# A two-helix minibinder against a YqcC-like domain

A phenylalanine in a target loop lies at the heart of this site, touched by both helices of a 69-residue minibinder. The target is a YqcC-like domain-containing protein from Pseudoalteromonas.

Target sequence: MSKNTQVNELLRRLTRVLIDAQLWLLTPIEPKKLLSSEPFFCDTLQFEQWLQFVFIPKLQQLLDARSPLPTKVSIAPMAEVHFSDHACFLSLHTVLSELDDTLSGGKAC

Starting binder: SEEELREAERRVRKALLVWAIKAVIQKVRRQGIDVRDHPRAFRRQVRRLLRKLLKHAPSFVALFMILSQ

Folding the sequences together gives this model.
């Protein structure tokens, strides 16, 4: 399975985890919140909203365009910081760890 | 460039602080604790979570720069 195919599958799994945890917004987010210039939209979005509206779409855009994917990625620590006390934590951390590993070339998790 | 990298590092570190603060607020609300009653414990937890995130600062900087294109 190619790296791009694996990343595409992991993005679908990430989306499923967020939906199952009821963290995925089914209604449009206020467009003004998507105009942030701050890293990770930290001023306007929660972490899971950044995943839904920024991270997942951007990676999908890179996959569709056959553009270079980010390397040296470590998103899983965010799941620990924000969700370690949430029922979804194991599922969310697992999929983000696999994504980190896949994007980073399989280096230590 | 080096100027762009240093600026990205500064902005990312600030953002990680914001995220650590948000995370502690969420956890405290889930526990029904009023942060105004425990300001030292609040700051201690923010520093703890921030240290966890800063261990990964180079990866967050790289991610920020790629996603900003």
């Amino acid at each position: 399975m190619s790296k791009n195919t694996q990343v595409n599958e992991l993005l679908r799994r990430l989306t499923r985890v967020l939906i199952d945890a009821q963290l995925w917004l089914l209604t449009p987010i206020e467009p003004k919140k998507l105009l942030s210039s701050e890293p990770f939209f930290c001023d306007t979005l929660q972490f899971e909203q950044w995943l839904q509206f920024v991270f997942i779409p951007k990676l999908q855009q890179l996959l569709d365009a056959r553009s270079p994917l980010p390397t040296k990625v470590s998103i899983a620590p965010m799941a620990e910081v924000h969700f370690s006390d949430h029922a979804c934590f194991l599922s969310l951390h697992t999929v983000l760890s696999e994504l980190d590993d896949t994007l980073s070339g399989g280096k230590a998790c | 460039s080096e100027e762009e990298l240093r600026e990205a590092e500064r902005r990312v570190r600030k953002a990680l602080l914001v995220w650590a603060i948000k995370a502690v607020i969420q956890k405290v609300r889930r526990q029904g604790i009023d942060v105004r009653d425990h300001p030292r414990a609040f700051r201690r937890q923010v520093r703890r979570l921030l240290r966890k995130l800063l261990k990964h600062a180079p990866s967050f900087v790289a991610l920020f720069m790629i996603l900003s294109q």

All structures and outcomes here come from comparing computed models, not from measurement. Each mutant alters the best design so far and is judged against it, and its mutations are dropped unless noted.

## The helices across Phe40 and Val81 of the target

What is the predicted binding outcome of Ala23Ser with Arg30His?

Prediction: A reduction. In the binder's first helix, Ser23 trades alanine's contacts with target Val81 and His82 for a hydrogen bond to the Val81 backbone. His30 loses arginine's salt bridge to target Asp85. Either change could be responsible.

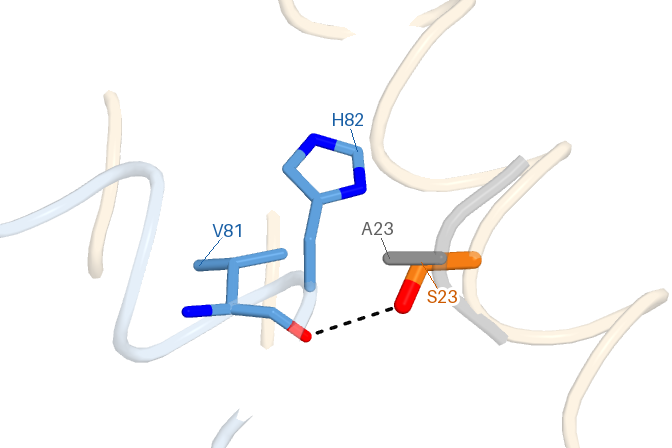
Ala23Ser beside target Val81 and His82, with the old side chain gray, the new one orange and target residues blue. Throughout, dashed lines are the polar contacts of just the one model drawn; the text follows the consensus of the predictions, so the two can differ.

Should Leu63Phe with Phe64Lys be considered a downgrade?

Prediction: Yes, a large one. In the second helix, Phe63 gains target Phe55 and Val73 but leaves Phe40. Lys64 still meets target Pro39 and Phe40, placing a charge on a nonpolar patch that probably suits it poorly.

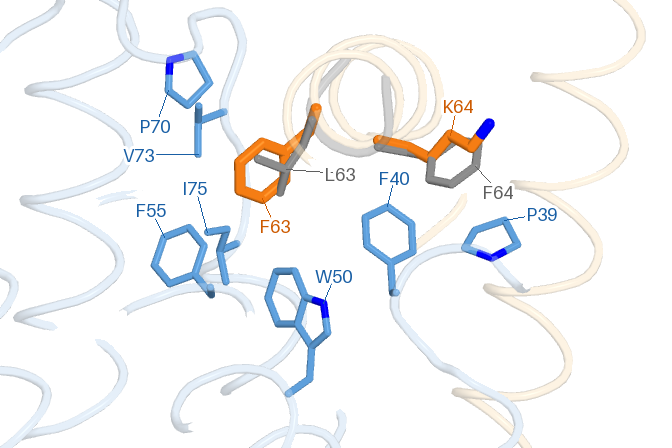
Leu63Phe and Phe64Lys among target Pro39, Phe40, Trp50, Phe55 and Val73.

Is modelled binding impaired by Ala15Trp?

Prediction: Yes, severely. Trp15 keeps alanine's contacts with target Pro39 and Cys42 and adds Phe40 and Met78. However, binder Val12 loses its hold on the loop, and binder Phe60 parts from target Phe40. The bulky ring seems to crowd out its neighbours.

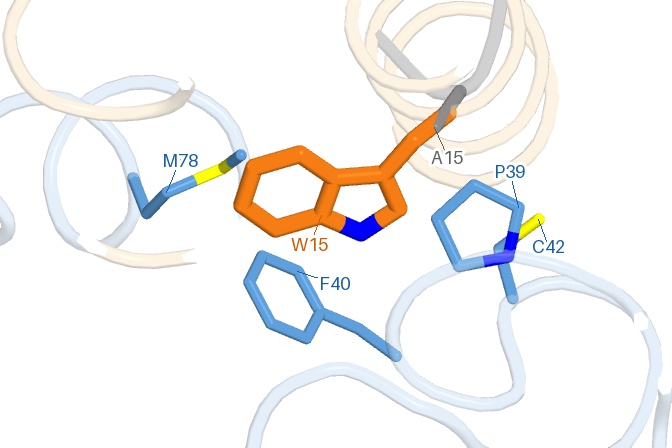
Ala15Trp with target Pro39, Phe40, Cys42 and Met78.

Does Val12Phe with Phe60Met weaken or strengthen the expected grip?

Prediction: Weakens it greatly. Binder position 12 still touches target Pro39 and Phe40, and position 60 still touches Phe40 and Met78. Elsewhere, binder Lys22 loses its hydrogen bond to target Leu45, hinting that the new shapes shift how the helices sit.

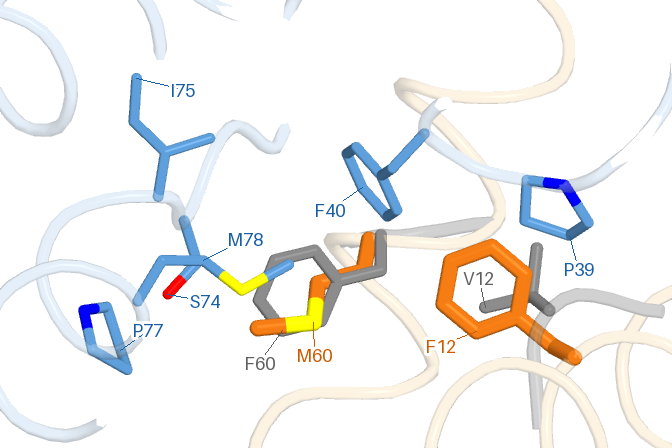
Val12Phe and Phe60Met near target Pro39, Phe40 and Met78.

Up, down or flat: computed binding after Leu53Tyr with Leu67Lys?

Prediction: Far down. Tyr53 stays against target Met78 and Val81 and hydrogen-bonds to His82, but binder Ala23 and Lys27 lose Val81. Lys67 gives up target Trp50 and Lys58 and only grazes Phe41. Crowding and charge repulsion are both plausible.

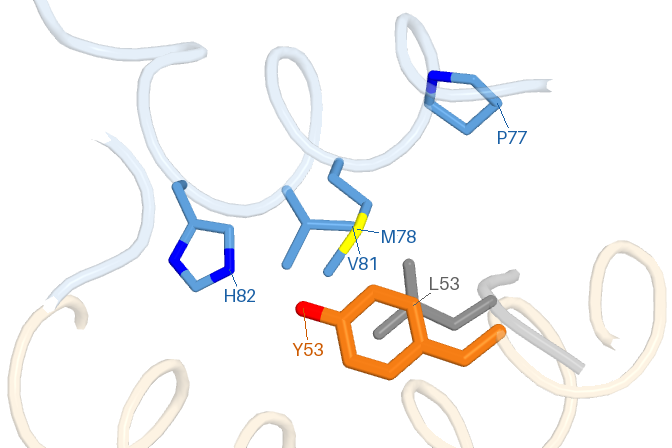
Leu53Tyr beside target Met78, Val81 and His82.

What does Trp19Met do to predicted binding?

Prediction: It brings a large improvement. Midway along the first helix, Met19 keeps target Phe40, Met78 and His82 while giving up tryptophan's contacts with Cys42, Phe47 and Trp50. A slim, flexible chain may fit this nonpolar centre with less strain, despite touching less of it. Trp19Met is carried forward.

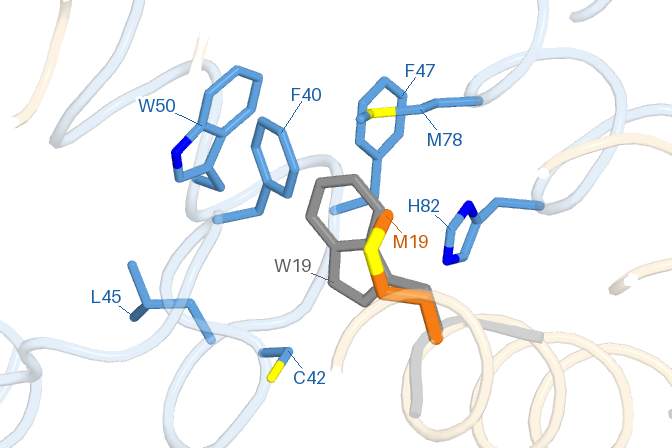
Trp19Met among target Phe40, Cys42, Phe47, Trp50, Met78 and His82.

## Around the target's Asp85 and Pro39 loops

Is Val18Ala with Arg30Leu a downgrade from the best design so far?

Prediction: Yes, a downgrade. Ala18 scarcely reaches target Cys42, where valine rested. Leu30 loses arginine's salt bridge to target Asp85, its hydrogen bond to the His82 backbone and its contacts with Phe83 and His86. Both mutations remove interactions, so both may contribute.

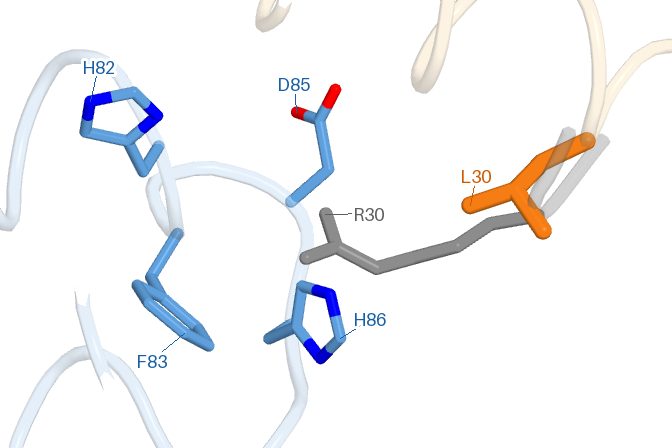
Arg30Leu near target His82, Phe83, Asp85 and His86.

Is expected binding impaired by Val12Ile with Phe64Tyr?

Prediction: No, it is preserved. Both positions stay on target Pro39. Tyr64 gains a hydrogen bond to the backbone of target Ser37 while binder Arg11 loses its own, possibly an even exchange.

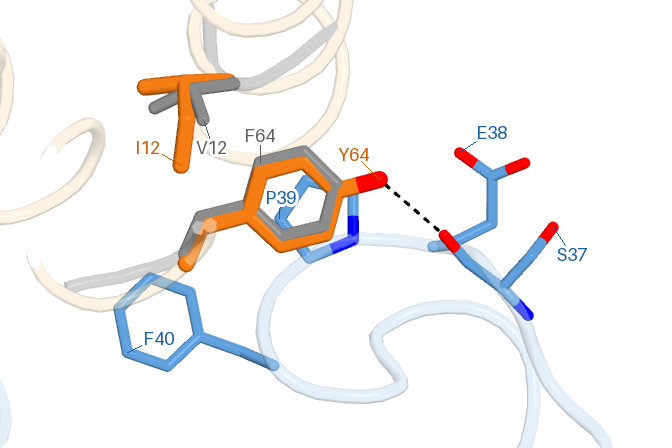
Val12Ile and Phe64Tyr along target Ser37, Glu38, Pro39 and Phe40.

Does Lys22Thr with Leu53Val loosen or tighten the modelled grip?

Prediction: Loosens it considerably. Lys22 hydrogen-bonds to the backbone of target Cys42 and Leu45, whereas threonine finds no lasting partner. Val53 only brushes target Pro77 and Val81, where leucine sat against Met78 and Val81. Both replacements appear too short.

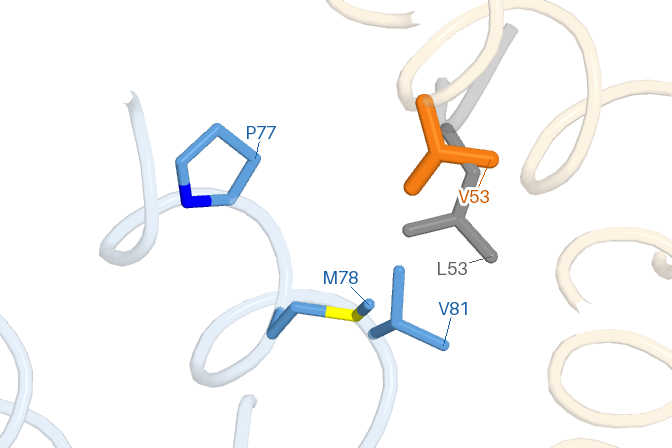
Leu53Val opposite target Pro77, Met78 and Val81.

Up, down or flat: predicted binding after His56Arg with Phe64Tyr?

Prediction: Down. Arg56 keeps target Pro77 and adds a hydrogen bond to Ser74, while Tyr64 stays on target Pro39. The cost may lie elsewhere: binder Leu53 leaves target Met78, and binder Lys27 loses its salt bridge to target Asp85.

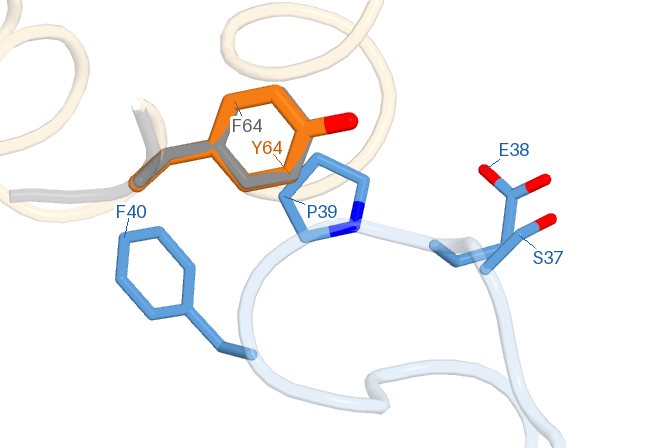
Phe64Tyr beside target Ser37, Pro39 and Phe40.

What is the computed binding outcome of Ala15Gln with Lys22Val?

Prediction: A large reduction, though the binder cannot be placed reliably, so its new contacts are unknown. Glutamine may overfill alanine's spot against target Pro39 and Cys42, and valine cannot supply lysine's hydrogen bonds to the target backbone.

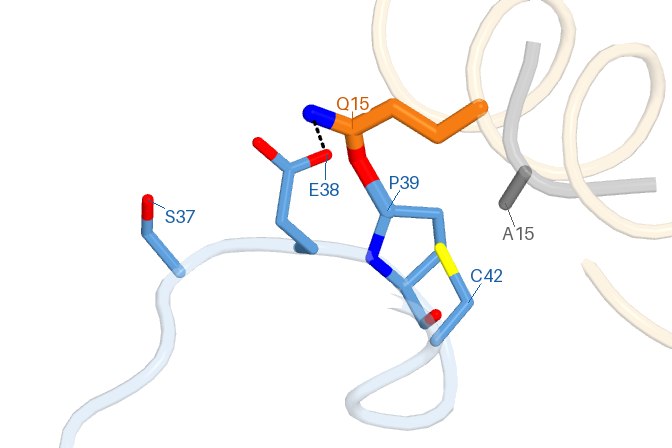
Ala15Gln with target Ser37, Glu38, Pro39 and Cys42.

## The second helix and the target's acidic edge

Should Leu49Asn with Phe60Tyr count as a downgrade?

Prediction: No, an upgrade. Asn49 touches target Val81, as leucine did. Tyr60 keeps the ring contacts with target Phe40 and Met78 and adds a hydrogen bond to the Ser74 backbone. That bond is an appealing explanation, but neither mutation is tested alone. Both are carried forward.

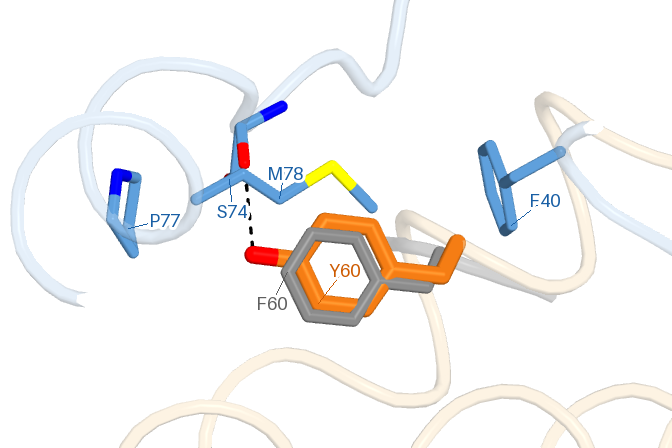
Phe60Tyr among target Phe40, Ser74, Pro77 and Met78.

Does predicted binding suffer from Gln26Arg with Lys27Arg?

Prediction: No, it holds. Arg26 swaps a hydrogen bond to target Glu48 for a salt bridge and touches Gln46. Arg27 adds a salt bridge to the existing contact with target Asp85. Such charge pairs may gain little because water competes for them.

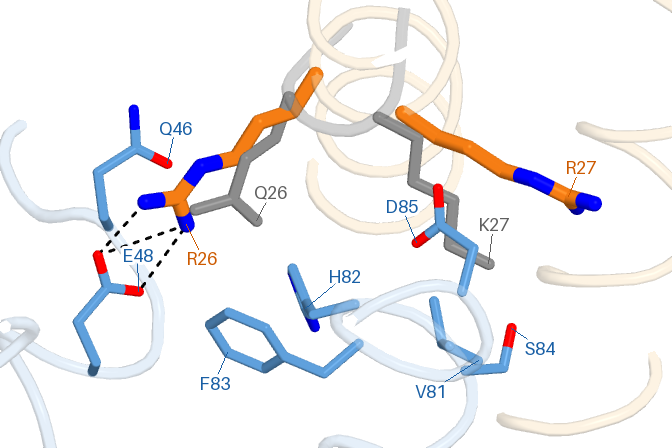
Gln26Arg and Lys27Arg near target Gln46, Glu48 and Asp85.

Does Val28Ala with Ile66Phe weaken or strengthen the computed grip?

Prediction: Strengthens it. Near the end of the second helix, Phe66 extends isoleucine's contact with target Pro70 to Leu62 and Leu69. Binder position 28 has no stable target contact either way. Wider nonpolar coverage is the likelier cause, although an indirect effect of Ala28 remains possible. Both are carried forward.

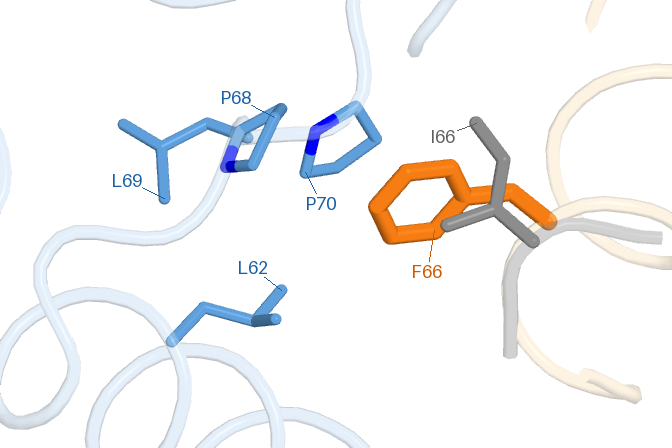
Ile66Phe beside target Leu62, Leu69 and Pro70.

Up, down or flat: modelled binding after Ala23Tyr with His56Phe?

Prediction: Down. Tyr23 adds target Phe47 to alanine's Val81 and His82, but binder Met19 loses His82 and binder Gln26 loses target Glu48, suggesting crowding. Phe56 stays against target Ser74 and Pro77 without histidine's hydrogen bond.

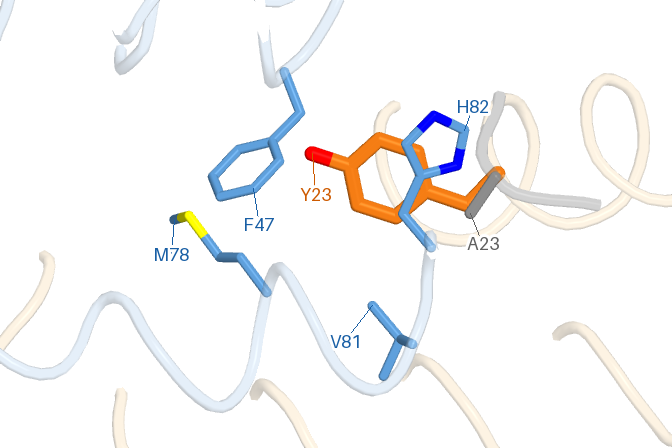
Ala23Tyr among target Phe47, Val81 and His82.

## The rim by the target's Glu48, Ser74 and Ser37

What happens to expected binding with Gln26Arg and Phe64Tyr?

Prediction: No meaningful shift. Arg26 again replaces the hydrogen bond to target Glu48 with a salt bridge, and Tyr64 adds a bond to the target's Ser37 backbone. Binder His56 loses its bond to target Ser74, perhaps offsetting these gains.

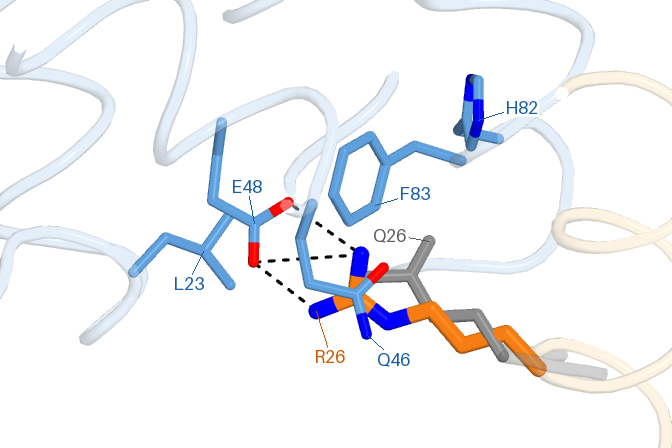
Gln26Arg near target Gln46, Glu48 and Phe83.

Is the mutant with His56Phe and Phe64Met a downgrade?

Prediction: No, essentially a lateral move. Met64 keeps target Pro39. Phe56 loses the hydrogen bond to target Ser74, but binder Ser59 supplies one. This points toward Tyr23 as the trouble in the earlier His56Phe mutant, without proving it.

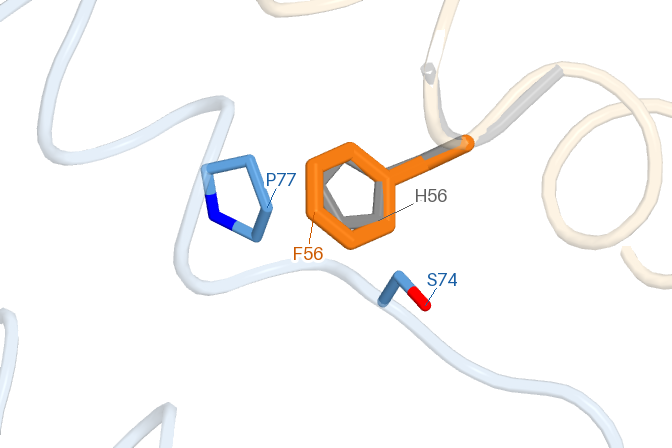
His56Phe against target Ser74 and Pro77.

Is computed binding impaired by Arg11Asp with Lys27Ser?

Prediction: No, it is preserved. Asp11 keeps target Pro39 but loses arginine's links to Ser37 and Glu38. Ser27 hydrogen-bonds to target Asp85, which lysine simply touched, and binder Gln31 joins it. The lost links may be dispensable or compensated.

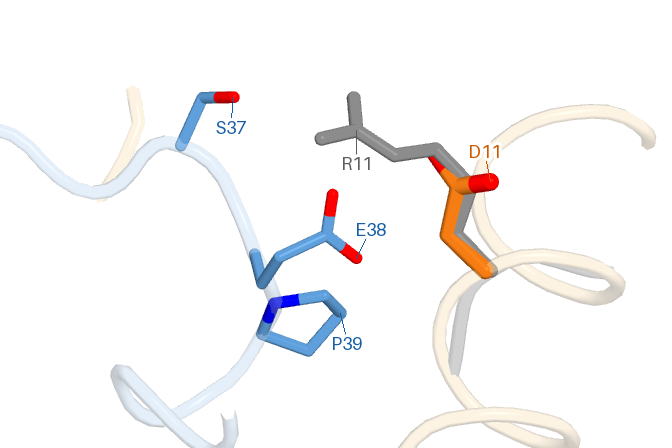
Arg11Asp beside target Ser37, Glu38 and Pro39.

Does Gln26Val with Phe64Leu weaken or strengthen the predicted hold?

Prediction: Weakens it. Val26 cannot hydrogen-bond to target Glu48 and only skims Gln46. Leu64 stays on target Pro39, but binder Val12 and Leu63 lose target Pro39 and Phe40, respectively. The polar and nonpolar losses could both matter.

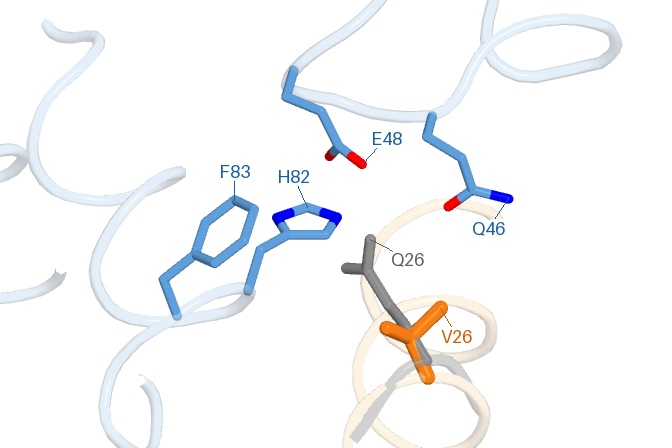
Gln26Val near target Gln46, Glu48, His82 and Phe83.

## The whole interface

The best design overall combines Trp19Met, Val28Ala, Leu49Asn, Phe60Tyr and Ile66Phe. It is predicted to bind far better than the start, with a confidently modelled interface.

Final binder: SEEELREAERRVRKALLVMAIKAVIQKARRQGIDVRDHPRAFRRQVRRNLRKLLKHAPSYVALFMFLSQ

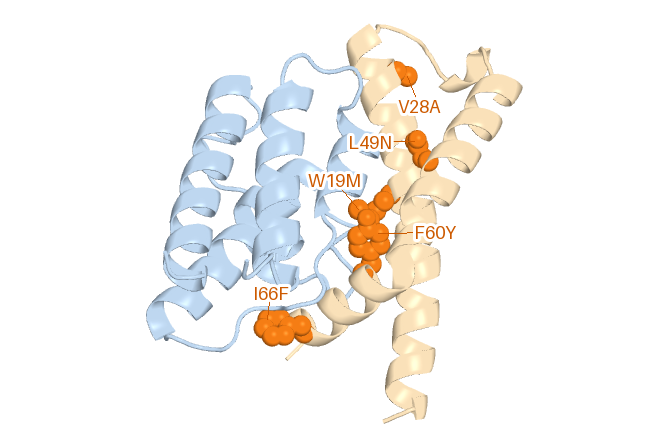
The final complex, with the target pale blue, the binder pale orange and side chains that differ from the start as orange spheres.

The predictions favor a closely fitted nonpolar centre over the target's Phe40, Met78 and Val81. The clearest preferences, each tested alone, are methionine over tryptophan at binder position 19 and alanine over tryptophan at 15. Paired mutations support keeping the binder's small Ala23 and its leucines at 53, 63 and 67. They also favor Tyr60, which reaches the target's Ser74 backbone, and Phe66, which covers the target's Leu62, Leu69 and Pro70.

Around that centre, the predictions favor long polar side chains on the binder: Lys22 for the target's Cys42 and Leu45 backbone, Arg30 for its Asp85, and glutamine or arginine at 26 for its Glu48. Binder positions 11 and 27 appear more tolerant, and 64 accepts tyrosine or methionine in some combinations. The changes to avoid are bulk at 15 or 23, lysine at 64 or 67, and shorter side chains at 22, 26, 30 or 53, bearing in mind that most of this evidence comes from paired mutations.